User: How does a nanobody grip a patch that is both charged and greasy? On this target, Arg57 and Arg58 want acidic partners, Glu11, Asp19 and Glu61 want basic or polar ones, and Ile12, Leu16, Leu51 and Ile55 want to be covered. The target is a bacterial NifU C-terminal domain-containing protein.
Target sequence: MRRKINAVLDEIRPYLQSDGGDVTLVDYVDGEVKVRLIGACSGCPSSTATLKNGIERRLKEALPEVEIVTSV
Starting nanobody: QVQLQESGGGLVQAGGSLRLSCAASGHSISRLTIGWFRQAPGKEREFVGAINLRRGTISYADSVKDRFTISRDNAKNTVYLEMNNLKPEDTAVYYCAADIFATDRLGRESAYDYWGQGTQVTVSS

Here is the predicted structure of the unmutated complex.
């Protein structure tokens, strides 16, 4: 499961990295994917929520088992 | 969150021109892909054109190629759709949409995370 999740994250990781950020898979349990987001706008709630929602939409599209994505 | 607001729609005679605006808030457009889509009554929404503002890539649907132009004003955080030589078949609600990861999947609705509410364009014969 973790390899499949990271494959999806790799499609967007270059965007985050070009801004000096990254996304890391922290854990996957029972349909919940936990990620850590590091970005140029650290501490900006709308940027974090925007990125989390975009990741969740893409993960659910590729991996139907995914129910929710949370950032830590 | 990204918020998008279209404006500039209205009624225009065939052969005329309009410029639509897509104003963004909550995010700079310079790191987004902004796409334009349209939906005529009783039809599926279709791709019009898009700009990947991070890479500078622009694409248009064949039906509007050479009549429509996408441009931007970064200071106003706004993308424009200039529509020239309008035809009755261009009548539709026009939507702008944003891909927060600025992918090059310009014509795919599934690539876009945020959508405006639309602006009506009516072209009279």
């Amino acid at each position: 499961m973790r390899r499949k999740i990271n494959a999806v994250l790799d499609e967007i990781r270059p965007y985050l990295q070009s801004d000096g950020g990254d996304v890391t898979l922290v854990d996957y349990v029972d349909g919940e994917v936990k990620v850590r987001l590091i970005g140029a706008c650290s501490g900006c709630p709308s940027s974090t929520a925007t990125l989390k929602n975009g990741i969740e939409r893409r993960l659910k599209e590729a991996l139907p088992e995914v129910e929710i994505v949370t950032s830590v | 969150q990204v918020q998008l607001q279209e404006s500039g729609g209205g009624l225009v005679q065939a052969g005329g021109s309009l410029r639509l605006s897509c104003a963004a808030s909550g995010h700079s457009i310079s790191r987004l892909t902004i796409g334009w889509f349209r939906q005529a009554p009783g039809k599926e929404r279709e791709f019009v054109g898009a700009i990947n503002l991070r890479r500078g890539t622009i694409s248009y649907a064949d039906s509007v190629k050479d009549r429509f132009t996408i441009s931007r004003d970064n200071a106003k955080n706004t993308v424009y759709l200039e529509m020239n030589n309008l035809k009755p078949e261009d009548t539709a609600v026009y939507y702008c949409a944003a891909d927060i990861f600025a992918t090059d999947r310009l014509g795919r609705e599934s690539a876009y995370d945020y959508w405006g509410q639309g602006t009506q364009v009516t072209v009279s014969s």

Advisor: NifU proteins help assemble iron-sulfur clusters. Structures and binding outcomes alike are computed here from modelled complexes, not measured. Numbering runs sequentially along each chain.

In the starting model, Arg31 in the binder's first loop (CDR1) and Arg54 in its second (CDR2) pair with the target's Asp19. The long third loop (CDR3) does the rest: Asp99 pairs with the target's Arg58, Asp113 with its Arg57 and Arg58, Phe101 covers Ile12, Leu51, Gly54 and Arg58, and Ile100 and Tyr114 rest on Thr50. This design is the first incumbent.

User: I'm deciding whether to order the Arg31→His + Leu106→Tyr + Tyr114→Trp mutant. Does it bind better or worse than the incumbent?

Advisor: Better; binding is predicted to improve, and all three mutations carry forward. Arg31 gives up its salt bridge with the target's Asp19, and His31 sits against Pro45 instead. Residue 106 has no lasting target contact before or after, while Trp114 stays on Thr50. Asp104 in CDR3 gains hydrogen bonds to the target's Tyr15, which may offset the lost ion pair. The three effects can't be separated.

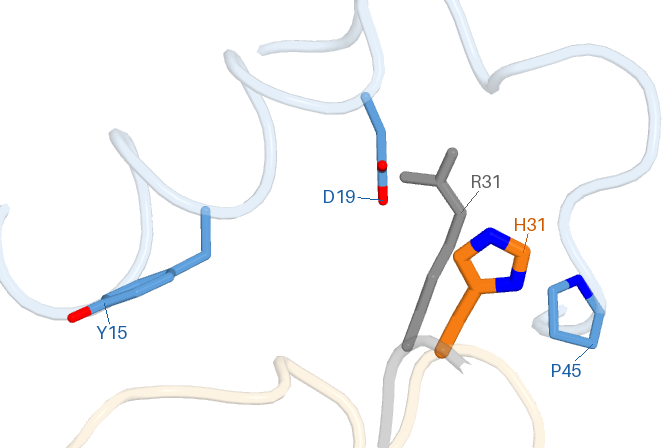
Arg31→His near the target's Tyr15, Asp19 and Pro45, with the old side chain gray, the new one orange and target residues blue. Only one of the repeated predictions is pictured each time, with dashes for its possible hydrogen bonds; the discussion ignores those that don't recur across predictions.

User: Would swapping the incumbent for the Ser110→Thr + Ala111→Gly mutant improve the hit?

Advisor: No, a predicted setback, so the incumbent stays. Both positions, late in CDR3, keep their backbone hydrogen bonds, 110 to the target's Arg57 and 111 to its Arg58. Thr110 also touches Glu61, and Arg108 pairs with that same glutamate. Against those gains, His31 leaves Pro45 and Asp104 loses its backbone hydrogen bond to Tyr15. The contacts don't clearly explain the drop.

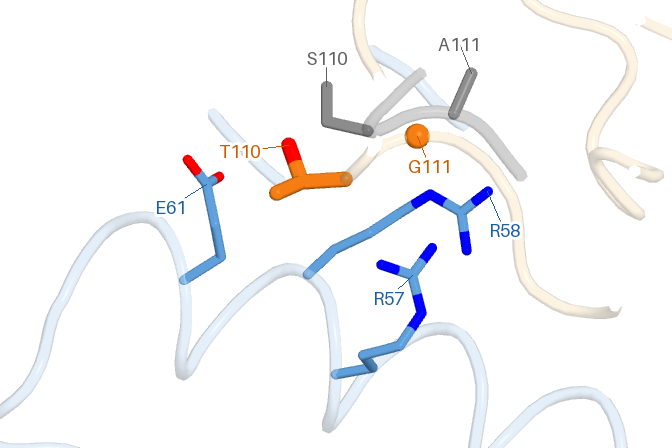
Ser110→Thr and Ala111→Gly beside the target's Arg57, Arg58 and Glu61.

User: True or false: the Asp113→Ser mutant would outperform the incumbent.

Advisor: False; it is predicted to underperform by a wide margin. Asp113, near the end of CDR3, forms salt bridges with the target's Arg57 and Arg58. Serine is polar but uncharged, so it probably leaves both arginines without a partner. The model can't place it reliably.

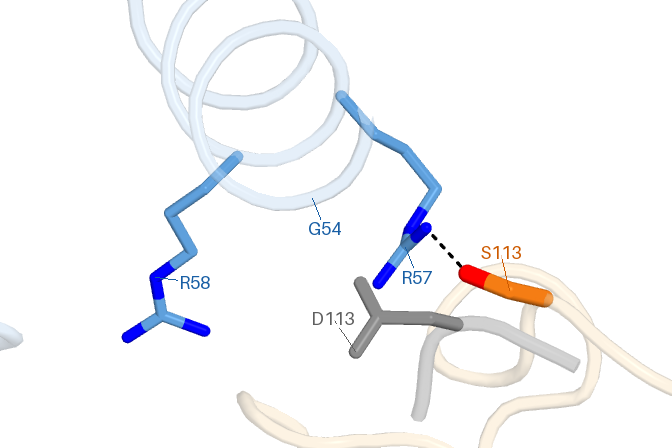
Asp113→Ser facing the target's Gly54, Arg57 and Arg58.

User: Say what Asp113→His does to the interaction, again starting from the incumbent.

Advisor: It loosens it, and the predicted loss is again large. Histidine can form hydrogen bonds but lacks aspartate's negative charge, and its position in the model is uncertain. With serine failing too, the likely requirement is an acid opposite the target's two arginines.

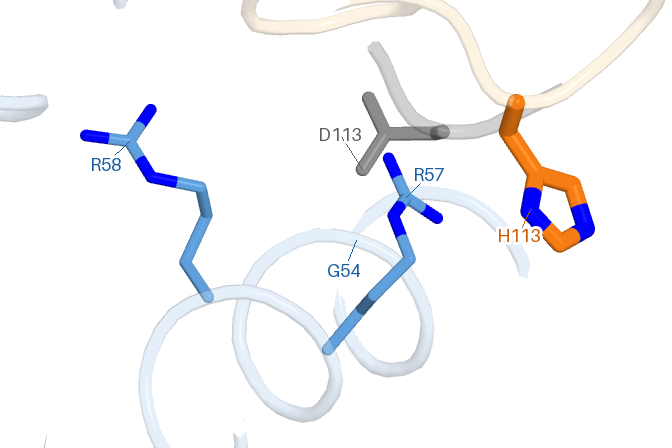
Asp113→His facing the target's Gly54, Arg57 and Arg58.

User: Help me understand the effect of His31→Ile + Phe101→Leu on how well the binder recognises the target.

Advisor: Recognition suffers badly, by prediction. In the incumbent, Phe101 in CDR3 reaches the target's Ile12, Leu16, Leu51, Gly54, Ile55 and Arg58, while His31 touches Pro45. Neither replacement settles into a trustworthy position. Leucine is smaller and not aromatic, so it may cover that greasy patch less well, but the pair doesn't show which mutation does the harm.

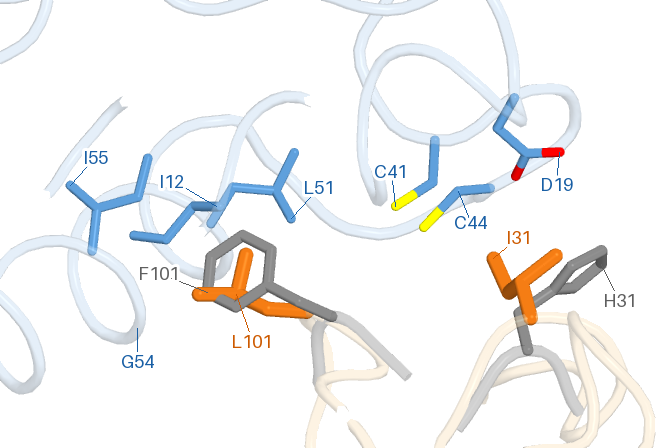
Phe101→Leu and His31→Ile, with target residues including Ile12, Asp19, Leu51 and Ile55.

User: Suppose the incumbent acquires Arg54→His. Which way would binding move?

Advisor: Upward, by prediction, and His54 joins the incumbent. Arg54 in CDR2 contacts the target's Asp19 through a salt bridge. His54 stays against Asp19 and hydrogen-bonds to it instead. The contacts alone don't show why that is better; perhaps the smaller side chain fits more easily there.

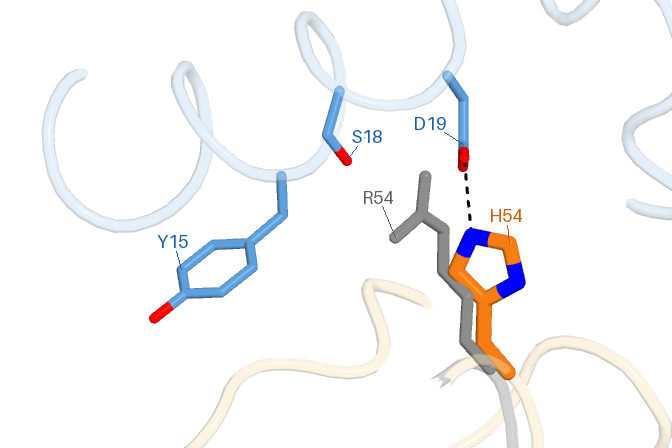
Arg54→His near the target's Tyr15, Ser18 and Asp19.

User: I'm weighing up the Asp104→Asn mutant. Better or worse than the incumbent?

Advisor: Far worse, according to the prediction. Yet Asn104 keeps the side-chain hydrogen bond to the target's Tyr15 and adds one from its backbone. The visible losses are in CDR2, where His54 moves off Asp19 and Arg55 drops its hydrogen bond to Ser18. Those seem modest for so large a fall, so the contacts leave it largely unexplained.

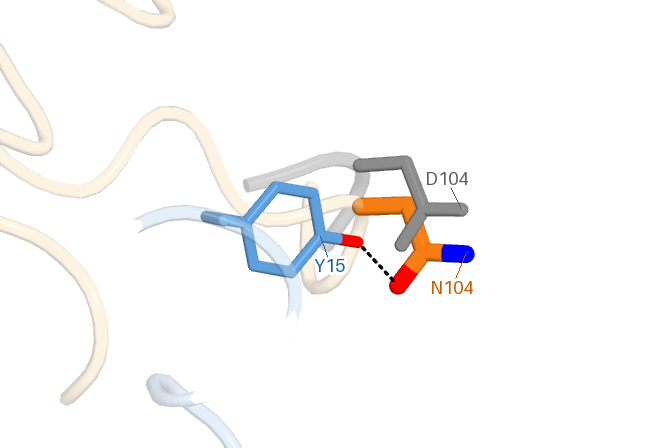
Asp104→Asn beside the target's Tyr15.

User: Would the His31→Arg + His54→Arg + Trp114→Tyr mutant improve on the incumbent?

Advisor: No, a severe predicted setback. Arg31 regains a salt bridge with the target's Asp19, but Arg54 turns to Ser18, Arg55 loses its own bond to Ser18, and Tyr114 makes only slight contact with Thr50. Tyrosine's smaller aromatic surface may contribute, though the three mutations can't be told apart. The regained salt bridge evidently doesn't make up for the rest.

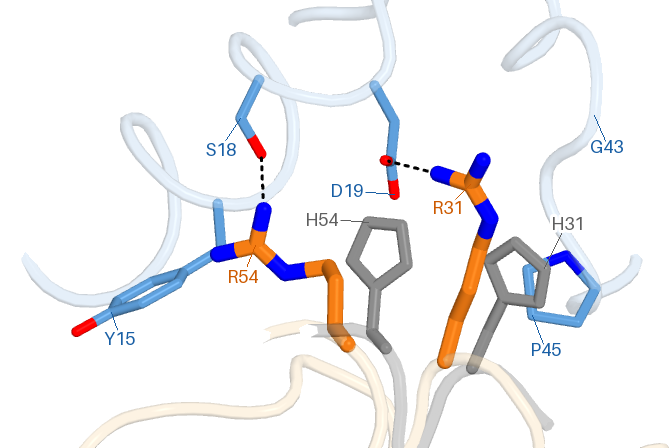
His31→Arg and His54→Arg, with target residues including Tyr15, Ser18, Asp19 and Pro45.

User: True or false: Arg55→Lys + Ala102→Asp + Ser110→Asp outperforms the incumbent.

Advisor: False; it is predicted to fall far short. Arg55 in CDR2 hydrogen-bonds to the target's Ser18, Ala102 lightly brushes Tyr15, and Ser110 uses its backbone to hold Arg57. None of the replacements can be placed with confidence. Asp102 puts a charge where a small nonpolar group sat, which may hurt, but the blame can't be assigned.

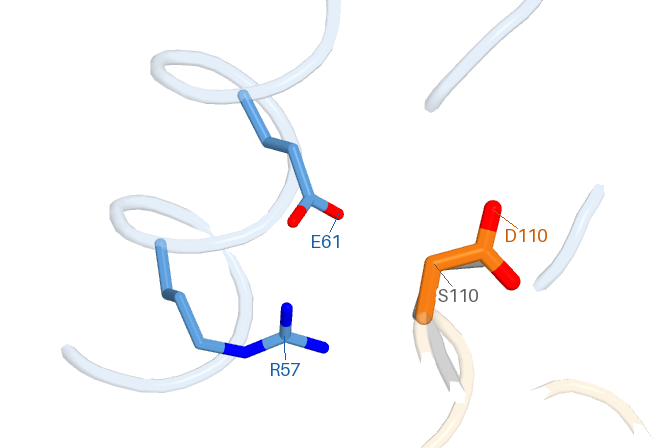
Ser110→Asp, laid onto the earlier design's pose, near the target's Arg57 and Glu61.

User: What does Ile100→Val + Asp104→Lys + Ser110→Gly do to the interaction?

Advisor: It weakens it greatly, the model predicts. Ile100 rests on the target's Thr50, Asp104 hydrogen-bonds to Tyr15, and Ser110 holds Arg57 through its backbone. All three new residues are poorly resolved in the model. Valine is smaller and lysine reverses a charge; either could hurt, and nothing here separates them.

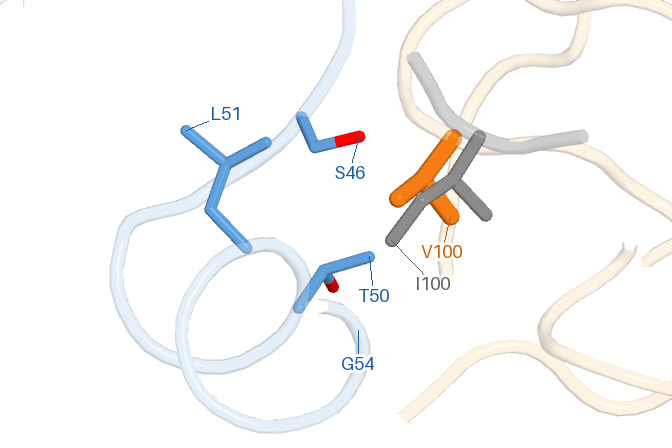
Ile100→Val near the target's Ser46, Thr50, Leu51 and Gly54.

User: How would Asp104→Asn + Ala111→Asp affect recognition of the target?

Advisor: Recognition improves, by prediction, and both mutations join the incumbent. Asn104 holds the target's Tyr15 through side chain and backbone. Asp111 keeps the backbone hydrogen bond to Arg58 and adds a salt bridge to it, despite sitting near the like-charged Glu11. Since Asp104→Asn alone is predicted to be far worse, adding Asp111 is what reverses the result, probably through that opposite-charge pairing.

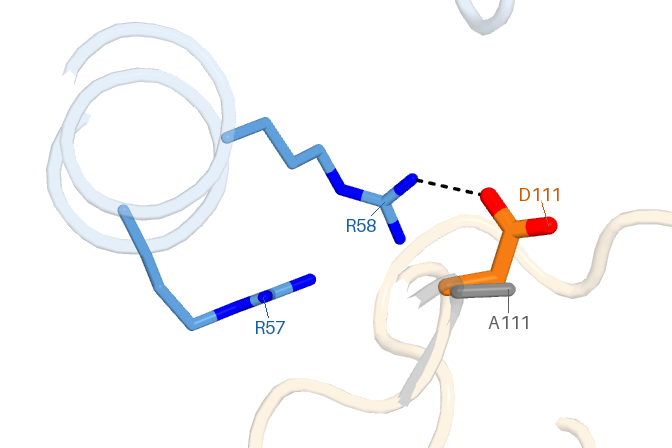
Ala111→Asp beside the target's Arg57 and Arg58.

User: If the incumbent takes on Arg55→Val + Ile100→Tyr + Ser110→Tyr, which way does binding go?

Advisor: Sharply downward, by prediction. Arg55 lies against the target's Tyr15 and hydrogen-bonds to Ser18, and valine's side chain can't make that bond. The two tyrosines are much bulkier than the residues they replace, near Thr50 and Arg57. No new side chain has a dependable position, and the causes remain tangled.

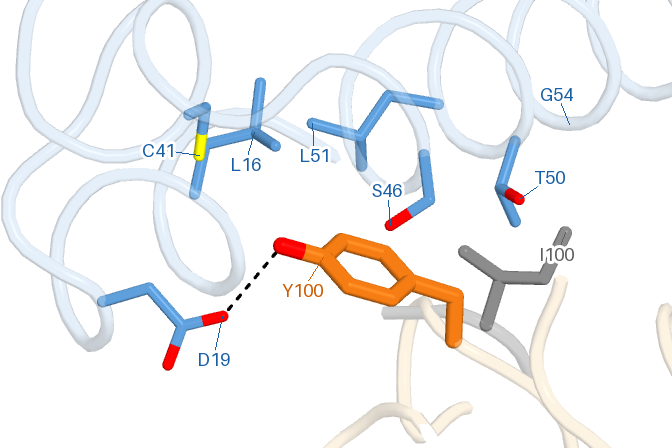
Ile100→Tyr, with target residues including Leu16, Ser46, Thr50 and Leu51.

User: And the Arg55→Ile + Asp99→Glu mutant: should I expect better or worse than the incumbent?

Advisor: Much worse, on the prediction. Isoleucine, like valine, has no polar group for the target's Ser18. Glu99 keeps the charge that Asp99 uses to pair with Arg58, but it is longer, which may upset the fit. Both placements are uncertain, so neither mutation can be singled out.

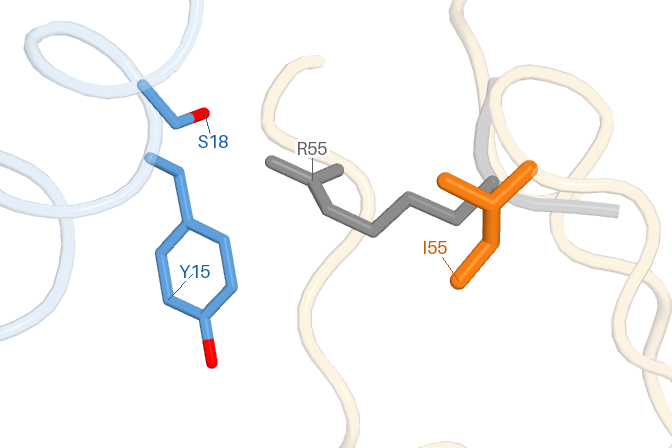
Arg55→Ile, laid onto the earlier design's pose, near the target's Tyr15 and Ser18.

User: Would Ser30→Gly + Phe101→Trp + Asp113→Gly be an improvement on the incumbent?

Advisor: No, a large predicted setback. Ser30 in CDR1 only grazes the target's Pro45, so it has little to lose. Gly113 removes the charge facing Arg57 and Arg58, which fits the losses seen with serine and histidine there. Trp101 also changes the main greasy contact, so its share is unknown.

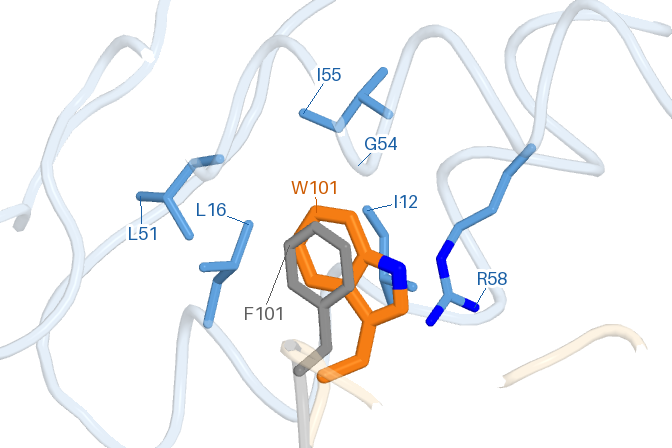
Phe101→Trp, laid onto the earlier design's pose, near target residues including Ile12, Leu16, Leu51 and Ile55.

User: True or false: His54→Asn + Phe101→Trp beats the incumbent.

Advisor: False; the prediction puts it far behind. His54 loses its well-defined place beside the target's Asp19, and neither new side chain is modelled with confidence. Tryptophan is aromatic but larger than phenylalanine, so it may not fit among Ile12, Leu16, Leu51 and Ile55. The asparagine could matter too.

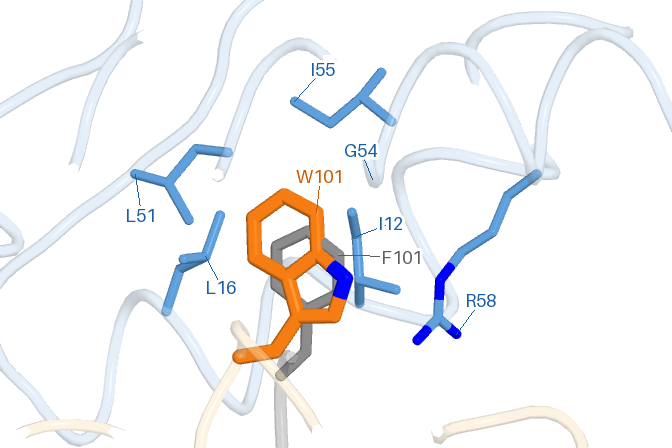
Phe101→Trp among target residues including Ile12, Leu16, Leu51 and Ile55.

User: What does Arg105→Asn do to the interaction?

Advisor: It loosens it severely, by prediction. In CDR3, the Arg105 side chain lies along the target's Glu11 and hydrogen-bonds to its backbone, even though the like-charged Arg58 is close. Asn105 has no lasting contact, probably because it is shorter and uncharged. Nearby, Asn104 loses its side-chain bond to Tyr15 and Arg55 its bond to Ser18.

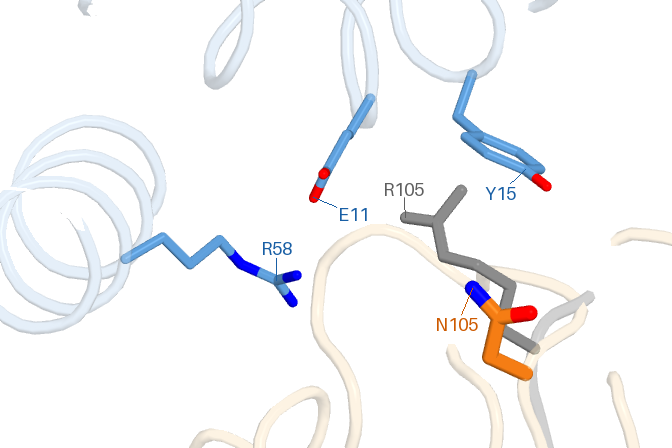
Arg105→Asn near the target's Glu11, Tyr15 and Arg58.

User: Help me see how Asn104→Val changes recognition.

Advisor: Recognition suffers, by prediction, though less drastically than with Arg105→Asn. Asn104 hydrogen-bonds to the target's Tyr15 through both side chain and backbone. Val104 still touches Tyr15 but makes neither bond; its nonpolar side chain can't replace the polar one.

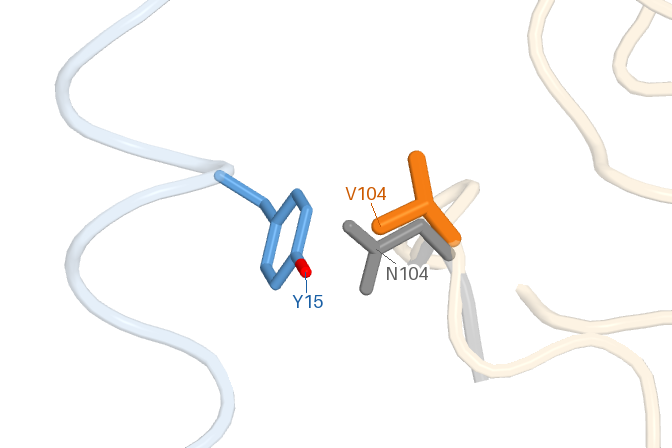
Asn104→Val beside the target's Tyr15.

User: So which design stands as the best?

Advisor: The incumbent with Arg31→His, Arg54→His, Asp104→Asn, Leu106→Tyr, Ala111→Asp and Tyr114→Trp. It is predicted to bind far better than the starting design, with moderate confidence in the modelled interface. Whether it really binds is unknown.
Final sequence: QVQLQESGGGLVQAGGSLRLSCAASGHSISHLTIGWFRQAPGKEREFVGAINLHRGTISYADSVKDRFTISRDNAKNTVYLEMNNLKPEDTAVYYCAADIFATNRYGRESDYDWWGQGTQVTVSS

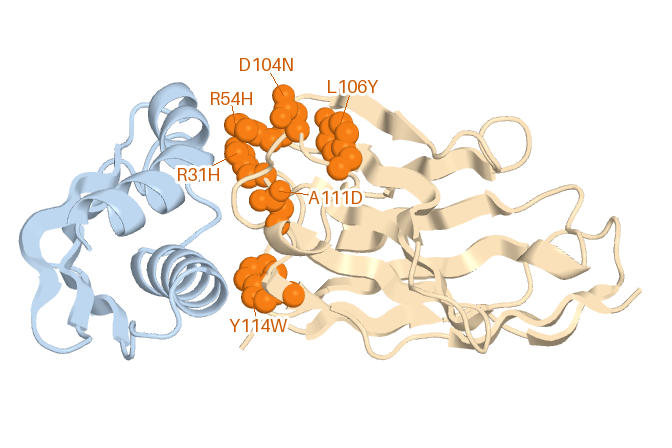
The whole final complex, target pale blue and binder pale orange, with side chains that differ from the start as orange spheres.

User: What does this target want from a binder?

Advisor: Above all, the predictions favor acids facing the target's Arg57 and Arg58. Asp113 is the clearest case, since serine and histidine each fail there alone. Asp111 adds a useful second charge, and Asp99 pairs with Arg58 too, though its swap to glutamate was only seen alongside another mutation.

Position 105 favors a long, basic side chain that can reach Glu11. Position 104 favors a polar one for Tyr15: asparagine works alongside Asp111, but not without it, and valine is worse. At 54, histidine beside Asp19 is favored over arginine.

Phe101 appears to suit the greasy patch of Ile12, Leu16, Leu51 and Ile55, since every mutant with leucine or tryptophan there does much worse. Keeping Arg55, Ile100 and Ser110 also looks prudent. For these four, though, other mutations always came along, so the evidence is weaker. His31 and Trp114 arrived together with Tyr106, so their separate value is unknown.

What to avoid is losing the acid at 113, shortening the arginine at 105, or putting a greasy side chain at 104. A surviving contact is no guarantee either: Asp104→Asn alone keeps its hold on Tyr15 and is still predicted to be far worse.